A binder for this site has to satisfy two kinds of chemistry at once. The target offers a greasy surface made by Met1, Leu8, Ile9, Val47 and Met51, but charged residues are set into and around it: Glu5 and Asp55 are acidic, Arg76 is basic. Along one edge lie the small polar residues Thr12, Asn13 and Ser17. Oily side chains suit the first group, while the others call for matching charge or polarity.

The target was a phage protein from Lactobacillaceae, possibly only one domain of it. The binder was a 79-residue miniprotein that met it with two helices, the second and the fourth. Every structure and every outcome described here was computed by a model, and none has been tested at the bench.

Target sequence: MSDDELLLILKTNLGISSTTRDTYLKPLLKSTRDELVNQKGIPVDDVTSEMFLVDLTAFRYRNRGEGVMPRNLAYRLHNLMIHRQGEQSRAASTDGGGD
Starting binder sequence: DRELEEFVRELRRAAASGDMRGVLYFLLRNMSRLRRLVRRLVREGGFENAARRFRERSRAAGIDEDAIEQVLQVMKFLQ

Folding the sequences together gives this model.
């Protein structure tokens, strides 16, 4: 799903119907995606990870980048990272079996 | 209009959860399908006609007005 499409979902989450905030929301969504992909190893490529991206971006918007990540978001992040780590471990075990 | 009826039926199920979360997940899963449906309806009679048909079917299905209006905002972008 494109960032423009995810922006629509994000704006629906925030209750925003205008384009006035797009100059803040677009870069925020992109930077949050880049963090998940490049720093957390989460390719935002399915409904679960896309909804998490939207929810985390909405939190950051509402809080102006301040505050501790809410426990429900931290739990979801942890579960996403564990799921990816499990996939990496299974892939490594399959590869390493031939070693 | 089979595509519109199916979309509305599925939206009703998503909206039945009683909050907007179900609708947001439904839109995420169905954005490409909704885009194709909207563009077809707009080709047939313009956006105002597409919006009217969507509202009529969604109200007949008993979908909450807030969900209808949020989907219409997405449809307006996708046209």
């Amino acid at each position: 799903m494109s960032d423009d499409e995810l922006l629509l979902i994000l704006k629906t989450n925030l209750g925003i119907s205008s384009t006035t905030r797009d100059t803040y929301l677009k870069p925020l969504l992109k930077s949050t995606r880049d963090e998940l992909v490049n720093q957390k190893g989460i390719p935002v490529d399915d409904v679960t990870s896309e909804m998490f991206l939207v929810d985390l971006t909405a939190f950051r918007y509402r809080n102006r980048g301040e505050g501790v990540m809410p426990r429900n978001l931290a739990y979801r992040l942890h579960n996403l990272m564990i799921h990816r780590q499990g996939e990496q471990s299974r892939a490594a075990s399959t590869d390493g079996g031939g070693d | 209009d089979r595509e519109l009826e199916e979309f509305v039926r599925e939206l009703r199920r998503a909206a039945a959860s009683g909050d907007m979360r179900g609708v947001l997940y439904f839109l995420l899963r169905n954005m490409s399908r909704l885009r194709r449906l909207v563009r077809r309806l707009v080709r047939e009679g313009g956006f105002e006609n597409a919006a009217r048909r969507f509202r009529e079917r969604s109200r007949a299905a008993g979908i909450d007005e807030d969900a209808i209006e949020q989907v219409l905002q997405v449809m307006k972008f996708l046209q």

In the starting model, the binder's second helix supplied most of the interface. Leu24, Tyr25, Leu27, Leu28 and Met31 covered the greasy surface and its polar edge, while Arg21 and Arg35 formed salt bridges with target Asp55 and Glu5. From the fourth helix, Gln70 lay against target Thr12 and Phe77 against target Leu8. Each design below carried its substitutions on the best design so far, which at first was this one.

The first design had alanine in place of Leu28 and tyrosine in place of Met31. The variant was predicted to be strongly affinity-lowering, so the starting binder was kept. Leu28 had touched target Met1, Ile9 and Met51, and Met31 had touched Met1, Glu5 and Ile9. The model could not place the variant reliably, so its new contacts are unknown. One substitution shrank an oily side chain and the other exchanged a flexible one for a bulky aromatic ring; the pair cannot be separated here.

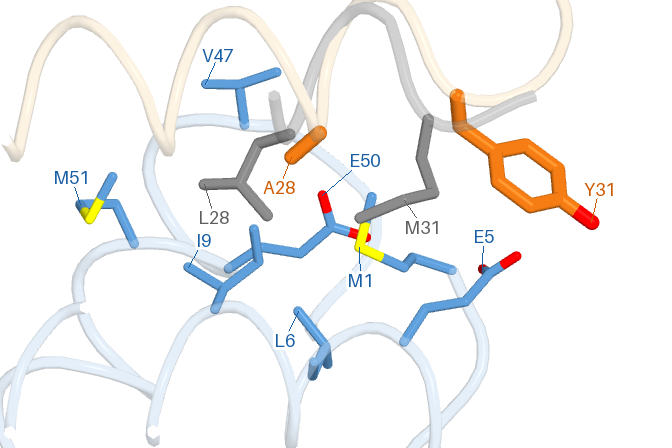
Alanine in place of Leu28 and tyrosine in place of Met31, laid onto the earlier design's pose, with the old side chains gray, the new ones orange and target residues including Met1, Glu5, Ile9 and Met51 blue. Only one of the repeated predictions is pictured each time, with dashes for its possible hydrogen bonds; only those that persist from model to model count as bonds in the text.

The second design was built from the best design so far, with lysine in place of Arg21 and glutamine in place of Arg29. Toward the target, it was predicted to be much the weaker binder, and it was set aside. Arg21 had rested on target Met51 and paired with Asp55, despite having the like charge of Arg76 close by. Arg29 had lain against Val47. No trustworthy placement came back for either new side chain, and the result does not say which substitution did the harm.

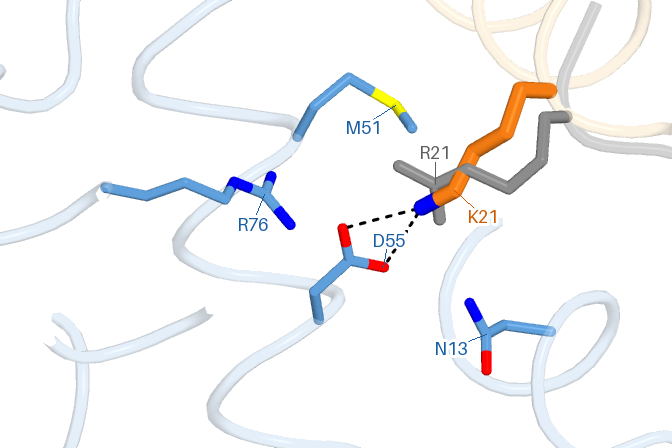
Lysine in place of Arg21, with target Asn13, Met51, Asp55 and Arg76.

The third design put asparagine in place of Tyr25 on the second helix. With this substitution, the binder was expected to show a loss in affinity relative to the best design so far, which therefore stayed unchanged. Tyr25 had covered target Val47 and Met51, two oily side chains. The variant's own contacts could not be modelled dependably, but a likely reason is that asparagine is small and polar, and so a poor substitute for a broad aromatic ring against such neighbors.

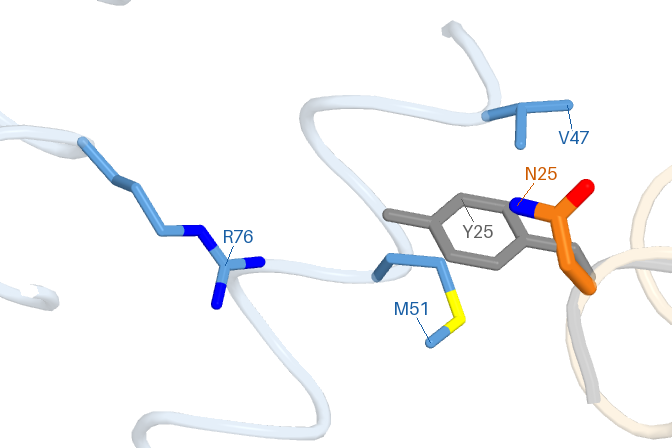
Asparagine in place of Tyr25, with target Val47, Met51 and Arg76.

The fourth design carried leucine in place of Arg35, further along the same helix. The variant was predicted to be affinity-lowering, by a large margin, and was not kept. Arg35 had made a salt bridge with target Glu5. Leucine has no charge, so it could not have kept that pairing, and this probably explains much of the loss, although the variant's pose was too uncertain to inspect.

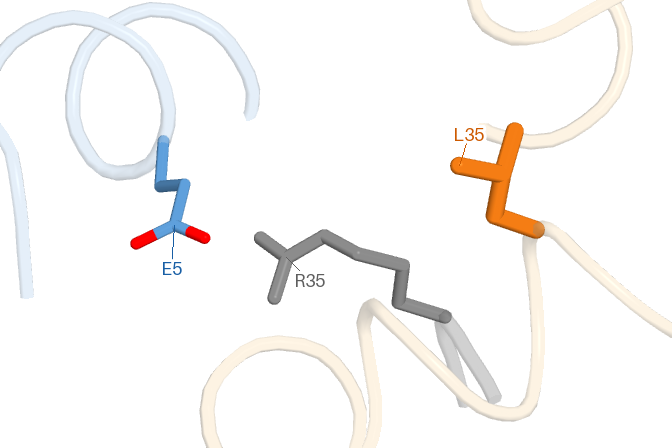
Leucine in place of Arg35, with target Glu5.

The fifth design was built from the best design so far with arginine in place of Met31. Toward the target, it was predicted to be far the weaker binder, and the methionine stayed. Met31 had sat among target Met1, Glu5 and Ile9. An arginine might have been hoped to pair with Glu5, but the model gave no dependable view of it. The likely difficulty is the cost of bringing a charged group to a place where an oily one had been lying against Met1 and Ile9.

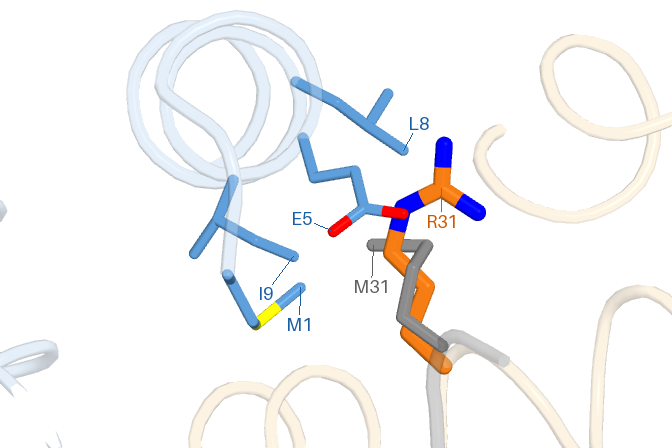
Arginine in place of Met31, with target Met1, Glu5, Leu8 and Ile9.

The sixth design had asparagine in place of Arg21. After this substitution, the binder was expected to show a loss in affinity relative to the best design so far, and it was dropped. Asparagine is shorter than arginine and carries no charge, so the salt bridge to target Asp55 could not have survived. That loss is a plausible contributor, though the variant's contacts were not reliably modelled.

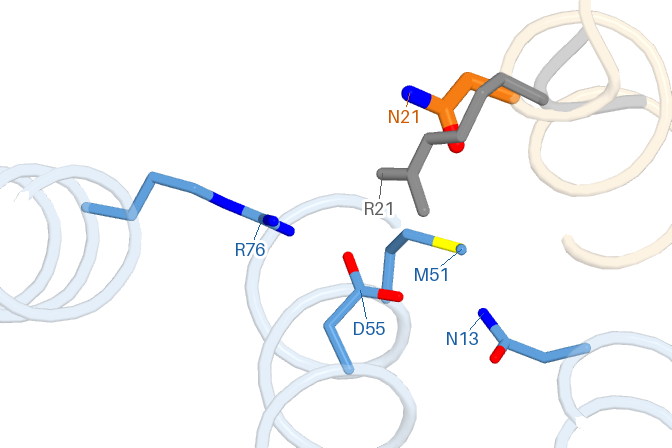
Asparagine in place of Arg21, with target Asn13, Met51, Asp55 and Arg76.

The seventh design put isoleucine in place of Leu27. The variant was predicted to be strongly affinity-lowering, and Leu27 was retained. Leu27 had rested against target Ile9. Isoleucine is just as oily and has the same number of atoms, so greasiness alone cannot account for the result. The difference in branching may matter, but without a dependable pose for the variant this remains a guess.

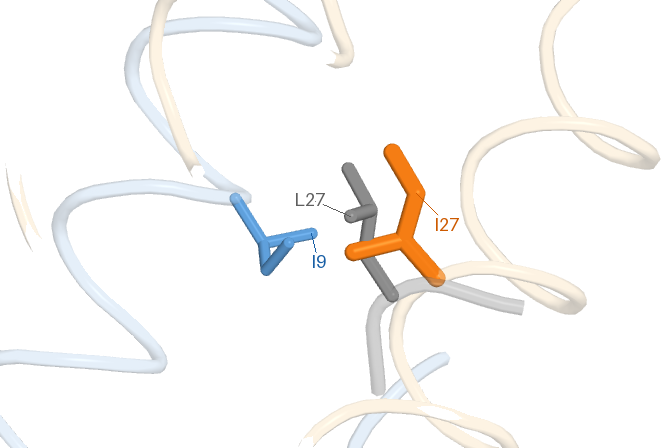
Isoleucine in place of Leu27, with target Ile9.

The eighth design was built from the best design so far with lysine in place of Gln73, on the fourth helix. Toward the target, it was predicted to be the weaker binder, and it was not carried forward. Gln73 had made only marginal contact with target Ser17, whereas the lysine lay firmly against it. Elsewhere, binder Arg21 lost its contact with target Met51. A closer local contact thus came with a poorer prediction, perhaps because Ser17 offers no opposite charge to a lysine.

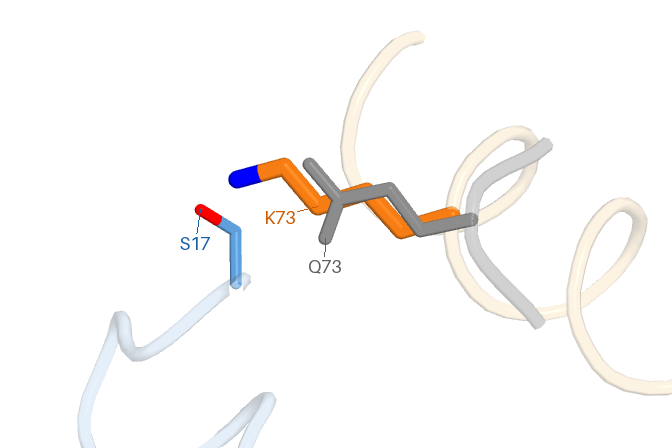
Lysine in place of Gln73, with target Ser17.

The ninth design carried lysine in place of Arg21 as its only substitution. It was expected to show a large loss in affinity relative to the best design so far, and Arg21 stayed. This substitution had appeared earlier alongside a change at Arg29, and here it was enough by itself for a large predicted loss. Lysine keeps the positive charge, so charge alone does not seem to satisfy the place facing target Asp55 and Met51. The contacts, again not reliably modelled, do not show what was missing.

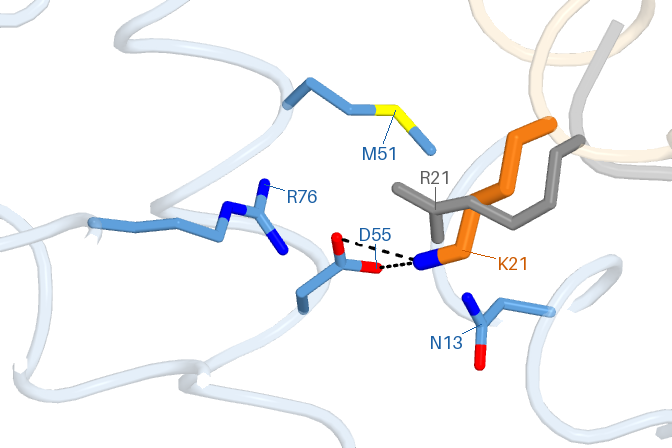
Lysine in place of Arg21 as a single substitution, with target Asn13, Met51, Asp55 and Arg76.

The tenth design had valine in place of Gln70 on the fourth helix. The variant was predicted to be affinity-lowering, so the glutamine remained. Both side chains lay against target Thr12, so the listed contact does not account for the difference. A reasonable inference is that valine, being wholly oily, gave up polarity that suited a neighbor with a hydroxyl group.

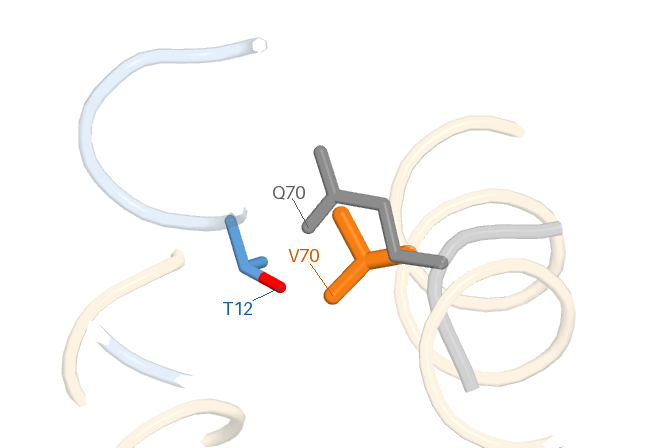
Valine in place of Gln70, with target Thr12.

The eleventh design was built from the best design so far with histidine in place of Phe77, near the end of the fourth helix. Toward the target, it was predicted to be the stronger binder, and it became the best design so far. Phenylalanine and histidine both rested against target Leu8, so the contacts do not explain the gain. Histidine is the smaller and more polar ring, but which property helped, if either did, is not shown.

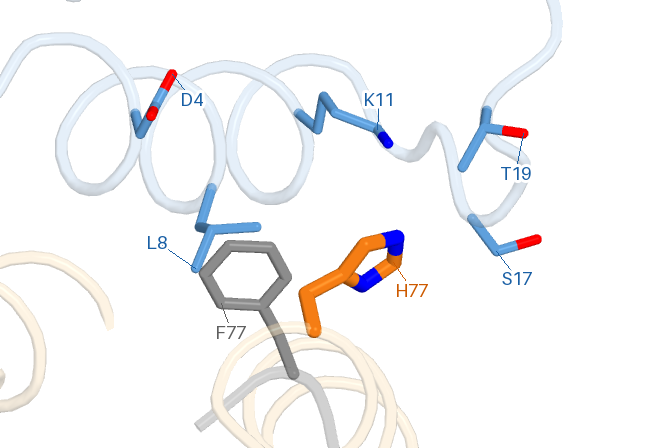
Histidine in place of Phe77, with target residues including Leu8, Lys11 and Ser17.

The twelfth design put alanine in place of Leu24 and alanine in place of His77. With both, the binder was expected to show a gain in affinity over the best design so far, and it took that place. Each alanine kept its predecessor's contacts: position 24 with target Thr12 and Asn13, position 77 with Leu8. Nearby, Val23 now reached Thr12, and Gln70 formed hydrogen bonds to Thr12 and to the backbone of Ile16. Tyr25 lost Val47 and Leu27 lost Ile9. The smaller side chains may have let the helices settle differently, but the two substitutions were not tested apart.

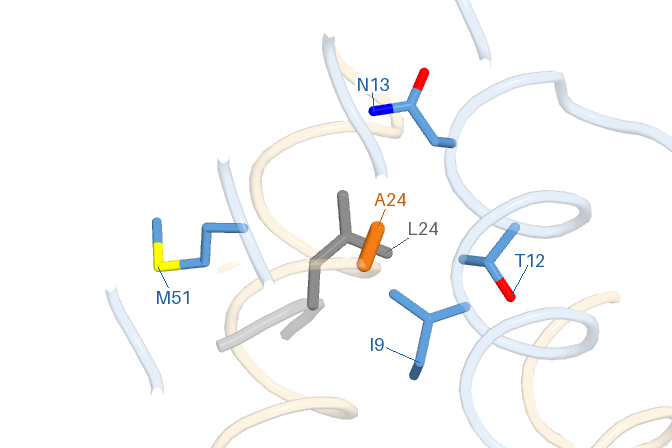
Alanine in place of Leu24, with target Ile9, Thr12, Asn13 and Met51.

The thirteenth design carried lysine in place of Met31. The variant was predicted to be strongly affinity-lowering and was rejected. This time the pose could be read: the lysine kept target Met1 but lost Glu5 and Ile9. Leu27 regained Ile9, while Ala77 lost Leu8. As with arginine here, a charged side chain seems a poor replacement for an oily one, even with acidic Glu5 nearby.

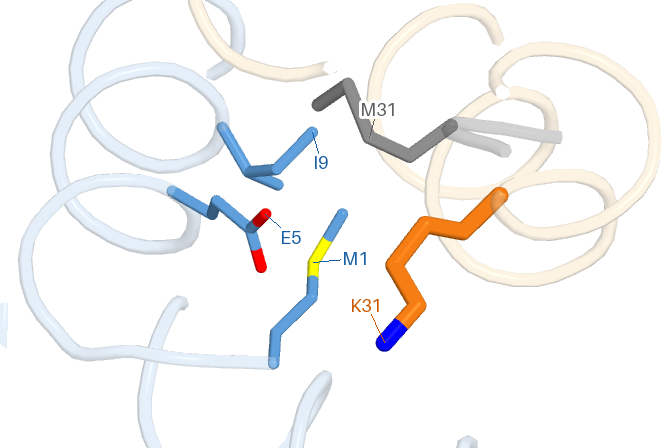
Lysine in place of Met31, with target Met1, Glu5 and Ile9.

The fourteenth design was built from the best design so far with alanine in place of Leu28. Toward the target, it was predicted to be neither stronger nor weaker, and Leu28 was kept. In the current best design Leu28 touched target Met1, Ile9, Val47, Glu50 and Met51; alanine held only Ile9 and Met51. Losing so much contact at no predicted cost suggests that the outer part of this leucine contributed little.

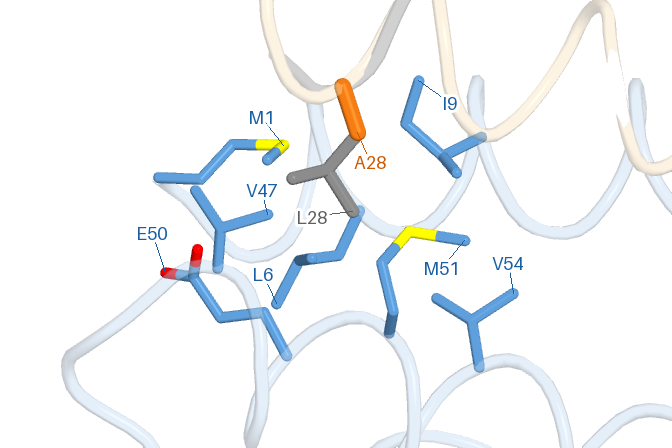
Alanine in place of Leu28, with target residues including Met1, Ile9, Val47, Glu50 and Met51.

The fifteenth design had serine in place of Gln73. After this substitution, the binder was expected to show a gain in affinity over the best design so far, and it replaced that design. Serine lay against target Ser17, which glutamine had only grazed. Lysine had made that contact too, without a predicted benefit, so contact alone is not the explanation. A small, uncharged polar side chain may simply suit this spot better.

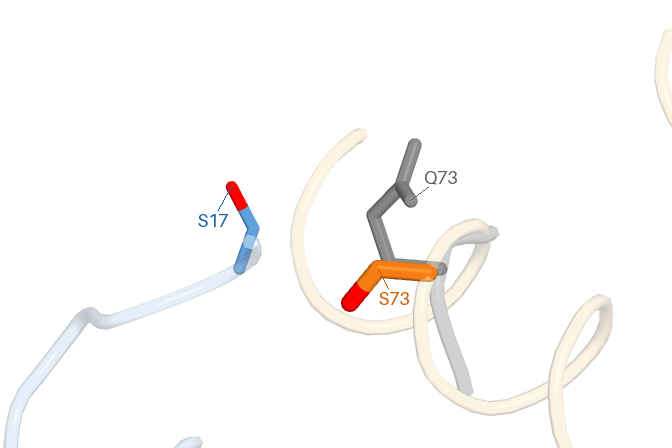
Serine in place of Gln73, with target Ser17.

The sixteenth design put lysine in place of Met31 and tyrosine in place of Gln70. The variant was predicted to be strongly affinity-lowering, and neither substitution was kept. Gln70 had been hydrogen-bonded to target Thr12 and to the backbone of Ile16, and Met31 had touched Met1, Glu5 and Ile9. No reliable pose was available. Lysine at position 31 had already brought a large predicted loss alone, so the tyrosine's share is unknown.

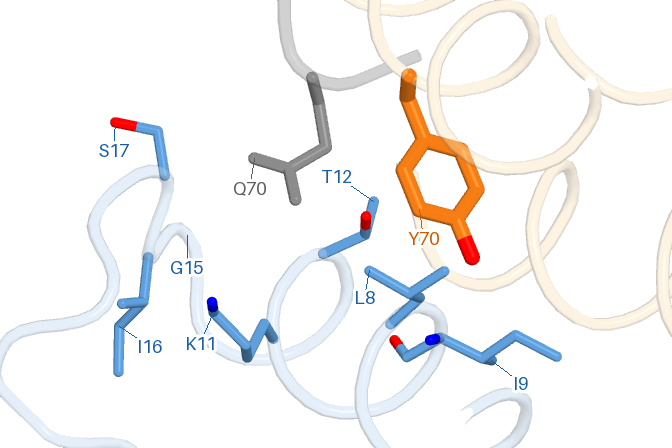
Tyrosine in place of Gln70, with target residues including Thr12, Gly15, Ile16 and Ser17.

The best design overall was therefore the fifteenth, which differed from the starting binder by alanine at position 24, serine at 73 and alanine at 77. It was predicted to bind far more strongly than the start.

Final binder sequence: DRELEEFVRELRRAAASGDMRGVAYFLLRNMSRLRRLVRRLVREGGFENAARRFRERSRAAGIDEDAIEQVLSVMKALQ

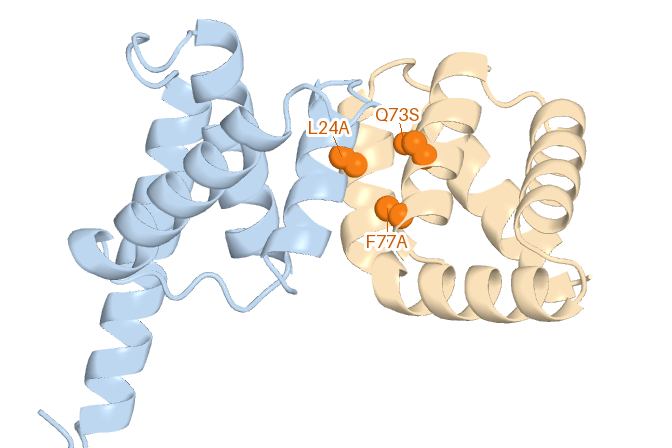
The whole final complex, with the target pale blue, the binder pale orange and the side chains that differ from the start shown as orange spheres.

For this target, the predictions favor a second helix that keeps its oily and basic side chains in their places. Position 31 wants methionine against Met1, Glu5 and Ile9; lysine and arginine there were both predicted to be very costly. Position 27 favors leucine over isoleucine, and position 25 an aromatic ring over asparagine beside Val47 and Met51. Position 28 is more forgiving, since alanine alone matched leucine in the later background. Arginine is favored at 21, facing Asp55, where neither lysine nor asparagine served, and at 35, facing Glu5, where leucine did not.

On the fourth helix, the predictions favor glutamine at 70 over valine, near Thr12 and Ile16, with tyrosine unresolved. Serine at 73 is favored beside Ser17, and lysine is best avoided there. At 77, against Leu8, histidine improved on phenylalanine; alanine followed, but only together with alanine at 24, so the credit for that step remains shared. The broader lesson is to keep charge out of the greasy center, to place arginine opposite the acids, and not to assume that a larger side chain or an added contact will strengthen predicted binding.